Side-chain requirements of a nanobody against a galactitol transporter subunit

A surface that mixes nonpolar side chains, exposed backbone and charges of both signs sets a binder competing tasks: it must cover the hydrophobic groups while compensating any polar group that it removes from water. The site examined here, formed by helices, a strand and loops of the PTS galactitol transporter subunit IIB from Lactobacillus, posed this problem for a nanobody. Every structure and binding outcome described here was computed rather than measured.

Target sequence: MKKKLLYVCCGTGIATSTILNKKVTDIVSDLKIPFEIVQCTVADIPAKVASRRPDLIVSSTMISADIGDVPVVLGQSLLTGIGKEKTVAKIKEILEG

Starting nanobody sequence: QVQLQESGGGLVQPGGSLRLSCAASGFTFSEDNMYWVRQAPEKGLEWVSVINPDGDKTYYADSVKGRFTVSRDNAKNTLYLQMNSLKPEDAAQYYCAKIEELPRGRESLVRGQGTQVTVSS

The predicted pose of the binder on its target:
């Protein structure tokens, strides 16, 4: 199976980034696939995408930089609980497709 | 096509109040979570609030809890943000937004042109 690369980003706040990373890790672990999650800031994303293109970015804020067609899921629902089930399903669908 | 039009911004003194409105069309407004986001100069977009389709579940950023109230009127396809006790750090362009589903379950954020809120003494 191909190893999936995910970036998890927040605009600010180390604690928020850590919480989002844990929630994404739990979700992706349910798929029983090999994966790597890299925690990064929105500012780092263009350089990181240019170096290693991820299969998915989960971000708690908008990414305004041009990163091509890399899928971006807005992970705020994982922090708020509102719309969480749809977000979980979309993450799994993107990684399984 | 999805259309979102924000209004109600303006200049207000610290401690003042404003009520933002967002007229929505081109989608089934009553079935979507709706968001307020904001952007100050030299900053990225910040989540402000979210409200579920029925309007009975809401969430607020810590910076606005207790001061801002999100609501919706599904019969009028309108989203609202009541902003009380405004602070200089609330000054920003405010956007009404929704998450649009793309093929294969991907998400993108759709927003309107925004409305400016300026807070100054």
């Amino acid at each position: 199976m191909k190893k999936k690369l995910l970036y998890v980003c927040c605009g600010t706040g180390i604690a928020t980034s850590t919480i989002l990373n844990k929630k994404v890790t739990d979700i992706v672990s349910d798929l029983k696939i090999p994966f790597e999650i890299v925690q990064c800031t929105v500012a780092d994303i263009p350089a990181k995408v240019a170096s290693r293109r991820p299969d998915l970015i989960v971000s708690s804020t908008m990414i305004s930089a041009d990163i091509g067609d890399v899928p971006v899921v807005l992970g705020q629902s994982l922090l708020t609980g509102i719309g969480k089930e749809k977000t979980v399903a979309k993450i799994k669908e993107i990684l399984e497709g | 096509q999805v259309q979102l039009q924000e209004s109600g911004g303006g200049l207000v003194q610290p401690g003042g109040s404003l009520r933002l409105s967002c007229a929505a069309s081109g989608f089934t407004f009553s079935e979507d979570n709706m968001y307020w986001v904001r952007q100050a100069p030299e900053k990225g977009l910040e989540w402000v609030s979210v409200i579920n389709p029925d309007g009975d579940k809401t969430y607020y950023a810590d910076s606005v809890k207790g001061r801002f109230t999100v609501s919706r009127d599904n019969a009028k396809n309108t989203l609202y943000l009541q902003m009380n006790s405004l602070k200089p750090e609330d000054a920003a362009q405010y956007y009404c937004a929704k998450i649009e589903e793309l093929p294969r379950g991907r998400e993108s954020l759709v927003r309107g042109q925004g409305t400016q809120v300026t807070v100054s003494s």

Residues were numbered sequentially along each chain, without an antibody numbering scheme. In the starting model, the nanobody framework met target Ser60, Met62 and Gln76. Of its complementarity-determining regions (CDRs), CDR2 covered target Thr80 and Ile82, while CDR3 reached target Met62, Val73, Leu74 and Lys90. Each design added one mutation to the baseline, meaning the best sequence up to that point, and was compared with it.

1. K57V replaced a CDR2 lysine that rested against target Ile82. The design was predicted to bind more weakly, and the starting sequence remained the baseline. No reliable binding pose emerged, so the contacts of the valine could not be assessed. Its branching next to the backbone, or its lack of a polar end, may have suited this position poorly.

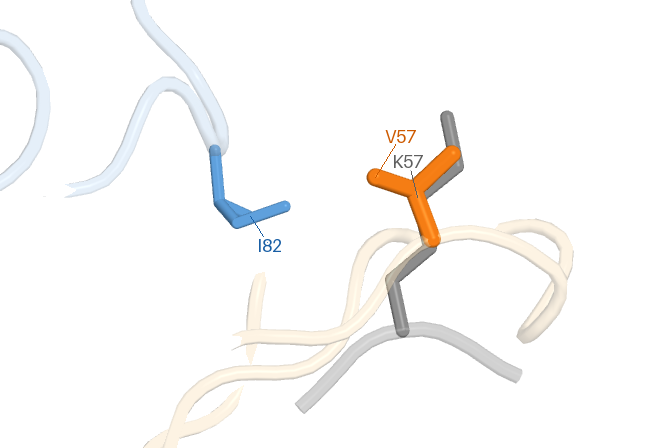
K57V beside target Ile82, with the old side chain in gray, the new one in orange and target residues in blue. In every panel, a dashed line is a polar contact in that particular model; a bond that most other predictions lack is treated as absent in the text.

2. V50Y put an aromatic ring in place of the CDR2 valine that lay against target Thr80 and Ile82. Predicted affinity fell, and Val50 was kept. The nanobody could no longer be placed on the target with confidence. A plausible inference was that tyrosine did not fit a space suited to the compact valine.

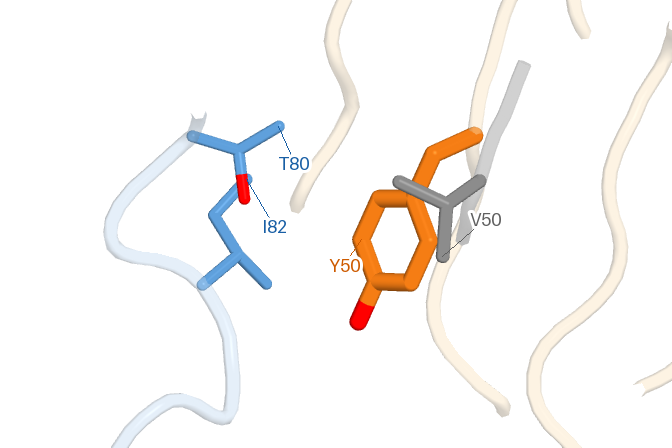
V50Y with target Thr80 and Ile82.

3. N33D introduced a negative charge in CDR1, where the asparagine only grazed target Ile82 and Gly83. The design was predicted to bind far more tightly and became the baseline. Asp33 touched the same residues just as lightly, although binder Gly105 gained a backbone hydrogen bond with target Val72. The local contacts did not explain so large a gain; longer-range attraction to a positive group such as target Lys86 was one possibility.

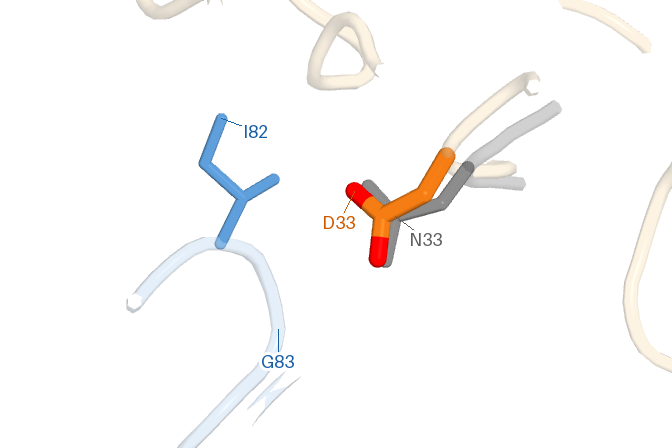
N33D with target Ile82 and Gly83.

4. E107M altered a CDR3 glutamate that paired its backbone with target Val72, lay against Val73 and Leu74, and hydrogen-bonded to the Leu74 backbone. The mutation was predicted to be severely damaging and was discarded. The resulting pose was too uncertain to interpret. Methionine has a similar length but no carboxylate, which suggested that the polar bond to the target strand mattered.

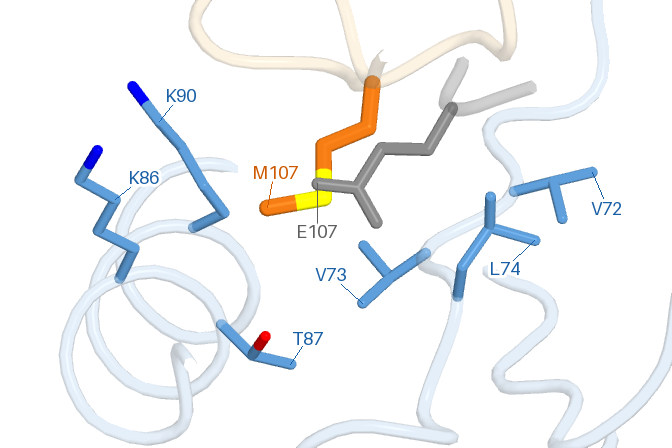
E107M with target Val72, Val73, Leu74, Lys86, Thr87 and Lys90.

5. R104K exchanged one basic residue for another in CDR3, where the arginine leaned on target Asp69. Predicted affinity was essentially unchanged, and the baseline kept Arg104. The lysine preserved the contact and formed a salt bridge with Asp69. An ion pair near solvent may barely repay the cost of displacing water, which could account for the lack of benefit.

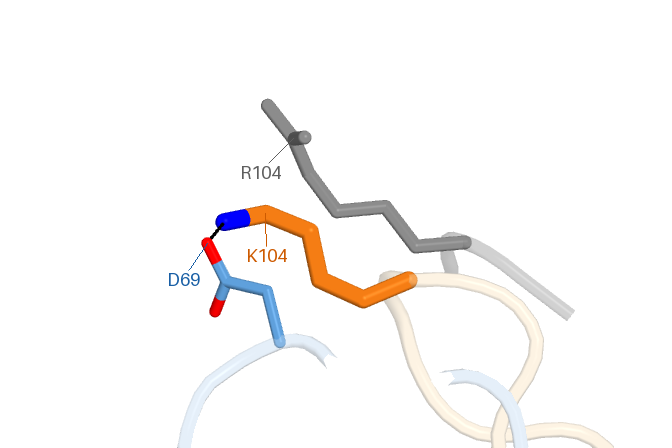
R104K beside target Asp69.

6. P103R replaced a CDR3 proline that had no consistent contact with the target. Predicted affinity rose, and the mutation joined N33D in the baseline. Arg103 hydrogen-bonded to the backbone of target Gly68 and formed a salt bridge with Asp69, while binder Arg104 ceased to pack against Asp69. The long cationic side chain probably suited this acidic loop, although relaxing the proline's backbone constraint may also have contributed.

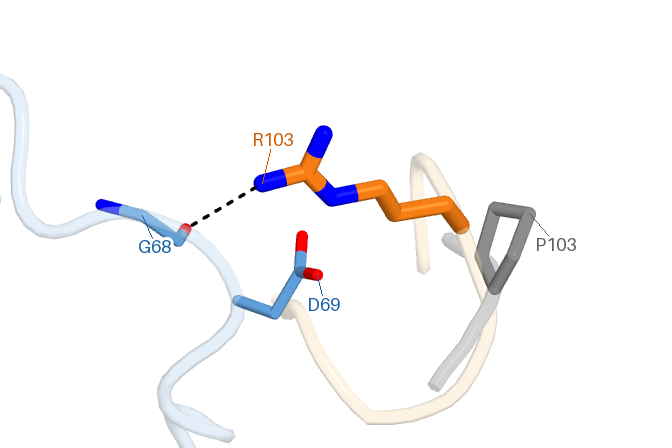
P103R with target Gly68 and Asp69.

7. R104D reversed the charge of the neighboring arginine, which now only brushed target Glu93. This design was inferior by the score and was set aside. Asp104 made marginal contact with target Asp69, binder Gly105 lost its backbone bond to target Val72, and binder Tyr35 lost its packing against target Gln76. Repulsion between the carboxylates may have displaced CDR3.

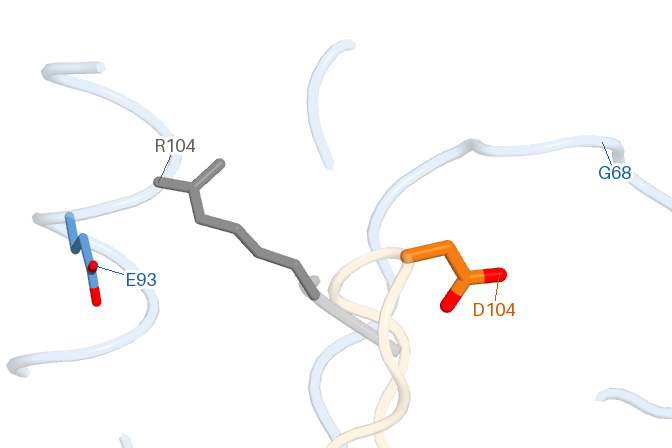
R104D with target Gly68 and Glu93.

8. S108L placed a larger, nonpolar residue at a CDR3 serine that scarcely reached target Met62 and Leu74. The mutation was predicted to be tolerated, without advantage, and was not adopted. Leu108 settled against Met62, but this added hydrophobic contact apparently contributed little overall.

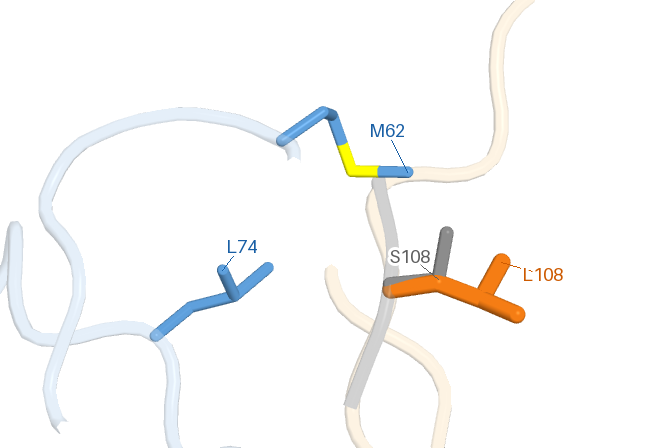
S108L with target Met62 and Leu74.

9. Y59F removed the hydroxyl from a CDR2 tyrosine that sat against target Thr80. The design was level with the baseline by the score, so Tyr59 stayed. Phenylalanine maintained the Thr80 contact, implying that the ring did the useful work and the hydroxyl was dispensable.

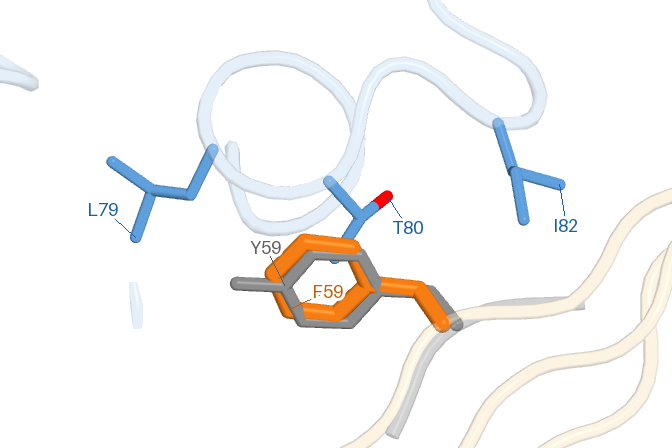
Y59F with target Leu79, Thr80 and Ile82.

10. E31L substituted leucine for a CDR1 glutamate in glancing contact with target Lys86. It was predicted to be harmless but offered no gain, and the baseline stood. Leu31 had no persistent partner on the target, so the position probably lay too far out to matter much.

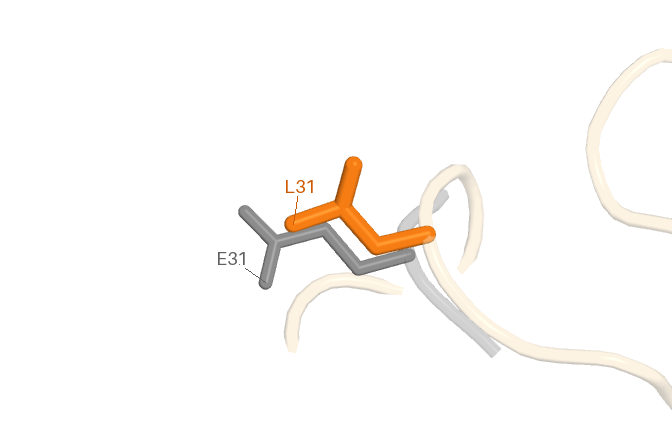
E31L, with no target residue near enough to be drawn.

11. S108Q lengthened the serine at the fringe of target Met62 and Leu74 while keeping it polar. The design was predicted to bind about as tightly as the baseline and was not carried forward. Gln108 merely skimmed Leu74. Together with the leucine variant, this suggested a permissive position.

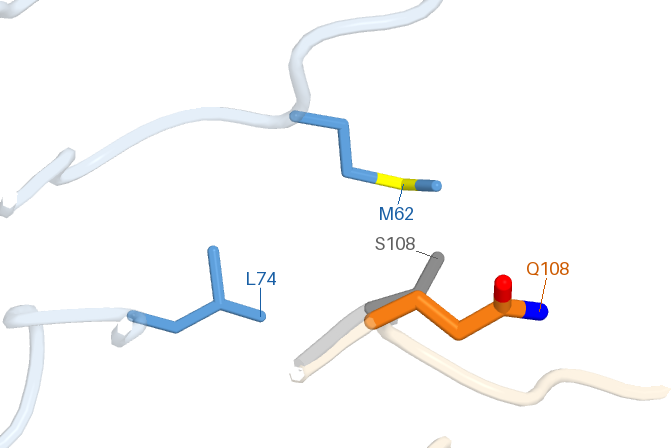
S108Q with target Met62 and Leu74.

12. Y59Q exchanged the aromatic ring lying on target Thr80 for a flexible amide. The mutation was predicted to be harmful and was rejected. Gln59 still met Thr80, but binder Trp47 lost its hydrogen bonds to target Gln76 and the Ser60 backbone. New packing of Trp47 against Thr80, and of binder Leu109 against target Leu74, did not compensate. The ring common to tyrosine and phenylalanine may have held Trp47 in position.

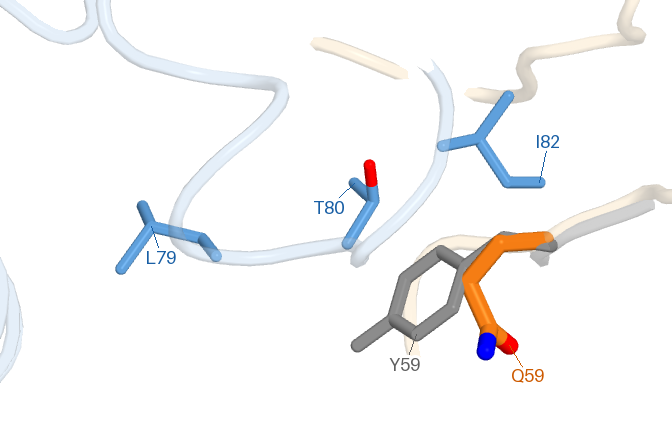
Y59Q with target Leu79, Thr80 and Ile82.

13. D33R placed a long, positive side chain at the CDR1 aspartate that lightly touched target Ile82 and Gly83. Predicted affinity fell steeply, and Asp33 was retained. No dependable complex was obtained. The order of aspartate above asparagine above arginine was consistent with a preference for negative charge, although the bulk of arginine could also have interfered.

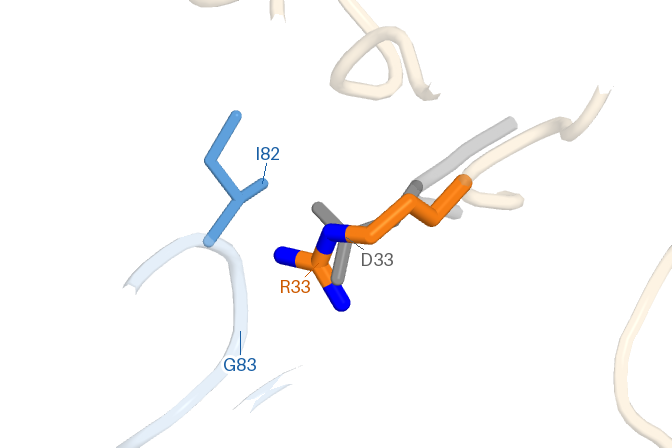
D33R with target Ile82 and Gly83.

14. Y35L replaced the CDR1 tyrosine that packed against target Gln76. The design was predicted to bind more weakly, leaving the baseline unchanged. Leu35 hardly reached Gln76, binder Trp47 lost its hydrogen bond to that residue, and binder Val50 no longer packed against target Thr80. The tyrosine therefore seemed to support neighboring contacts as well as its own.

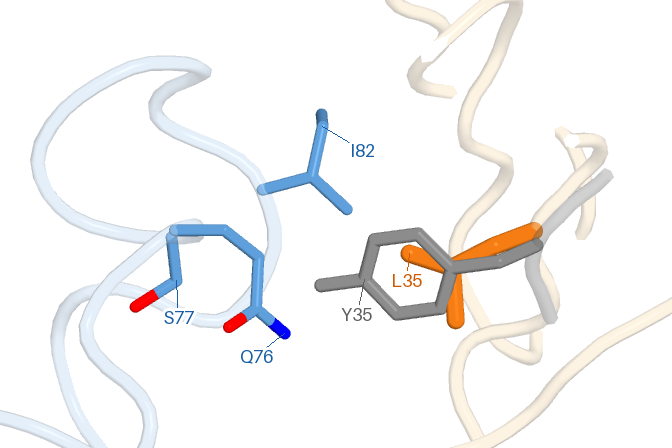
Y35L with target Gln76, Ser77 and Ile82.

15. G105Y added a large side chain to a CDR3 glycine whose backbone hydrogen-bonded to that of target Val72. The mutation was predicted to be advantageous and entered the baseline alongside N33D and P103R. Tyr105 kept the backbone bond, lay against target Pro71, Glu93 and Ile94, and hydrogen-bonded to Glu93. The ring probably covered nonpolar surface that glycine had left open, with the hydroxyl suiting the adjacent carboxylate.

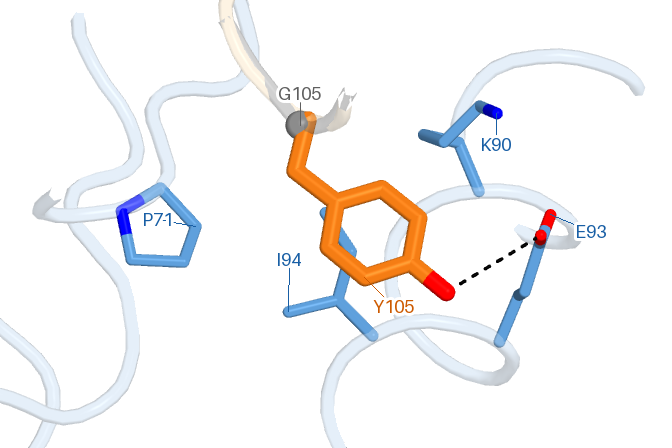
G105Y with target Pro71, Lys90, Glu93 and Ile94.

16. E107V put a short, branched residue at the glutamate that ran along target Val72, Val73 and Leu74 and hydrogen-bonded to the backbone of that strand. The design was far inferior by the score and was dropped. Its binding mode could not be established. Valine generally favors strands, but like methionine it lacks a carboxylate, which strengthened the inference that nonpolar packing could not replace this group.

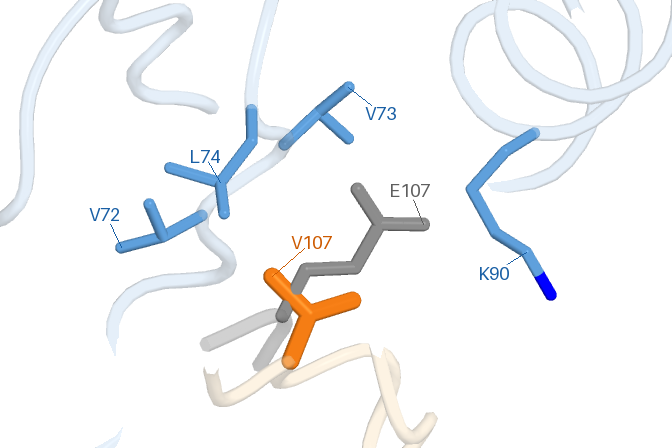
E107V with target Val72, Val73, Leu74 and Lys90.

17. R106A truncated a CDR3 arginine that lay across target Ile67 and Val72 and hydrogen-bonded to the backbones of Gly68 and Val70. Predicted affinity fell, so Arg106 remained. Ala106 kept only a faint contact with Val72. Binder Arg103 traded its salt bridge with target Asp69 for packing against that residue and hydrogen bonds to the Asp69 and Val70 backbones. This rearrangement apparently could not replace the combined packing and hydrogen bonding of Arg106.

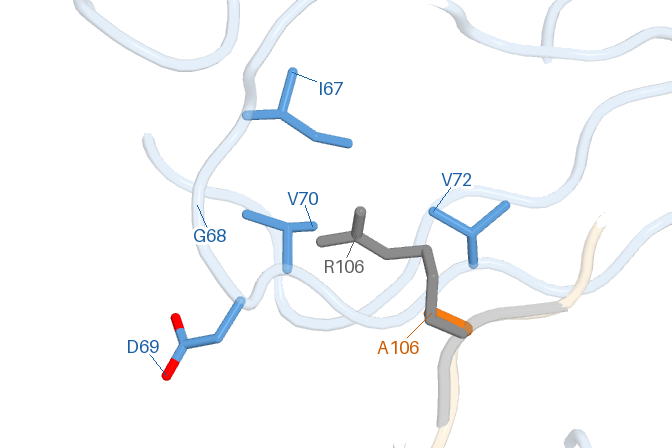
R106A with target Ile67, Gly68, Asp69, Val70 and Val72.

18. V50L modestly enlarged the CDR2 valine seated on target Thr80 and Ile82. The design was predicted to bind far more weakly and was not retained. Leu50 met the same residues, so the contacts did not explain the loss. With the tyrosine result, it suggested a strict requirement for shape, since the penalty did not simply grow with size.

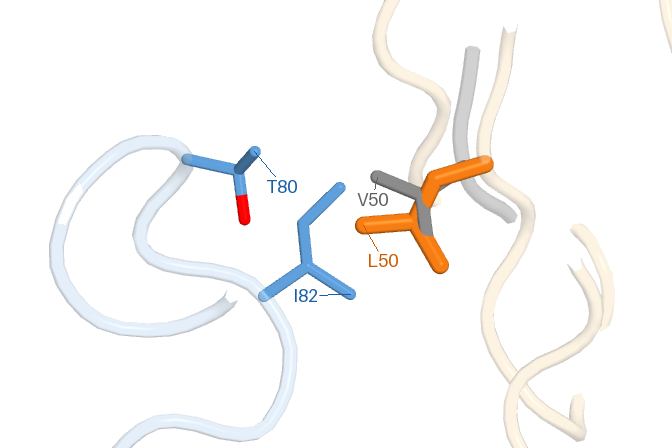
V50L with target Thr80 and Ile82.

19. K57D reversed the charge of the CDR2 lysine lying against target Ile82. Predicted affinity held steady, and the baseline kept Lys57. The aspartate preserved the Ile82 contact. Positive charge thus seemed unnecessary, and the earlier loss with valine more likely reflected its branching or nonpolar character.

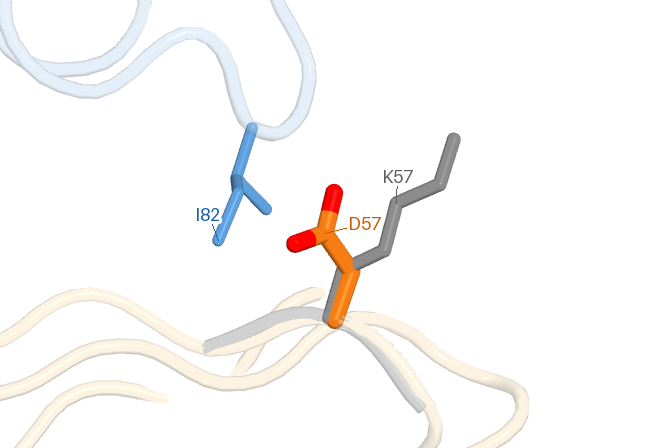
K57D beside target Ile82.

The best design overall carried N33D, P103R and G105Y. It was predicted to bind far more tightly than the starting nanobody, and its interface was modelled with confidence.

Sequence of the best design: QVQLQESGGGLVQPGGSLRLSCAASGFTFSEDDMYWVRQAPEKGLEWVSVINPDGDKTYYADSVKGRFTVSRDNAKNTLYLQMNSLKPEDAAQYYCAKIEELRRYRESLVRGQGTQVTVSS

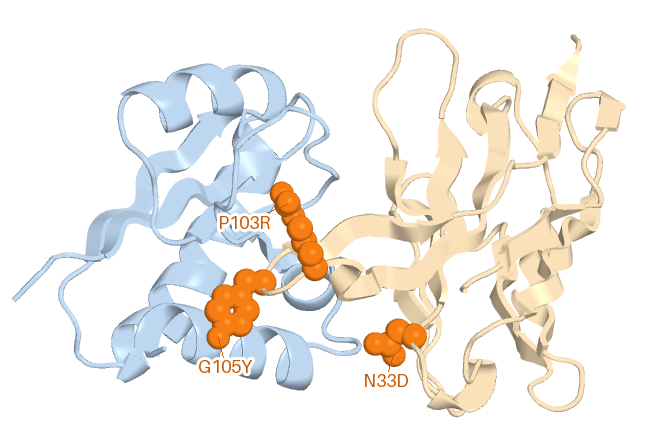
The whole final complex, with the target in pale blue, the nanobody in pale orange and the side chains that differ from the start as orange spheres.

Taken together, the predictions favored a CDR3 that followed the target strand from Val72 to Leu74 and engaged the surfaces beside it. This called for glutamate at binder position 107 to bond to the strand backbone, tyrosine at 105 to cover target Pro71, Glu93 and Ile94, and arginines at 103 and 106 to engage the target loop around Asp69. Binder Ile99 and Leu109 packed against target Leu74 and Met62, respectively, and binder Glu101 paired with target Lys90, although these positions were not varied.

Elsewhere on the nanobody, the predictions favored aspartate at 33, a compact valine at 50 against target Thr80 and Ile82, and aromatic rings at 35 and 59, which appeared to support the hydrogen bonds of Trp47. Binder positions 31 and 108 accepted the substitutions tried, 57 accepted either charge, and 104 accepted either arginine or lysine. The models argued against nonpolar residues at 107, larger ones at 50 and arginine at 33, where the heaviest losses occurred. They also disfavored an acid at 104, valine at 57, truncation at 106 and removal of the ring at 35 or 59.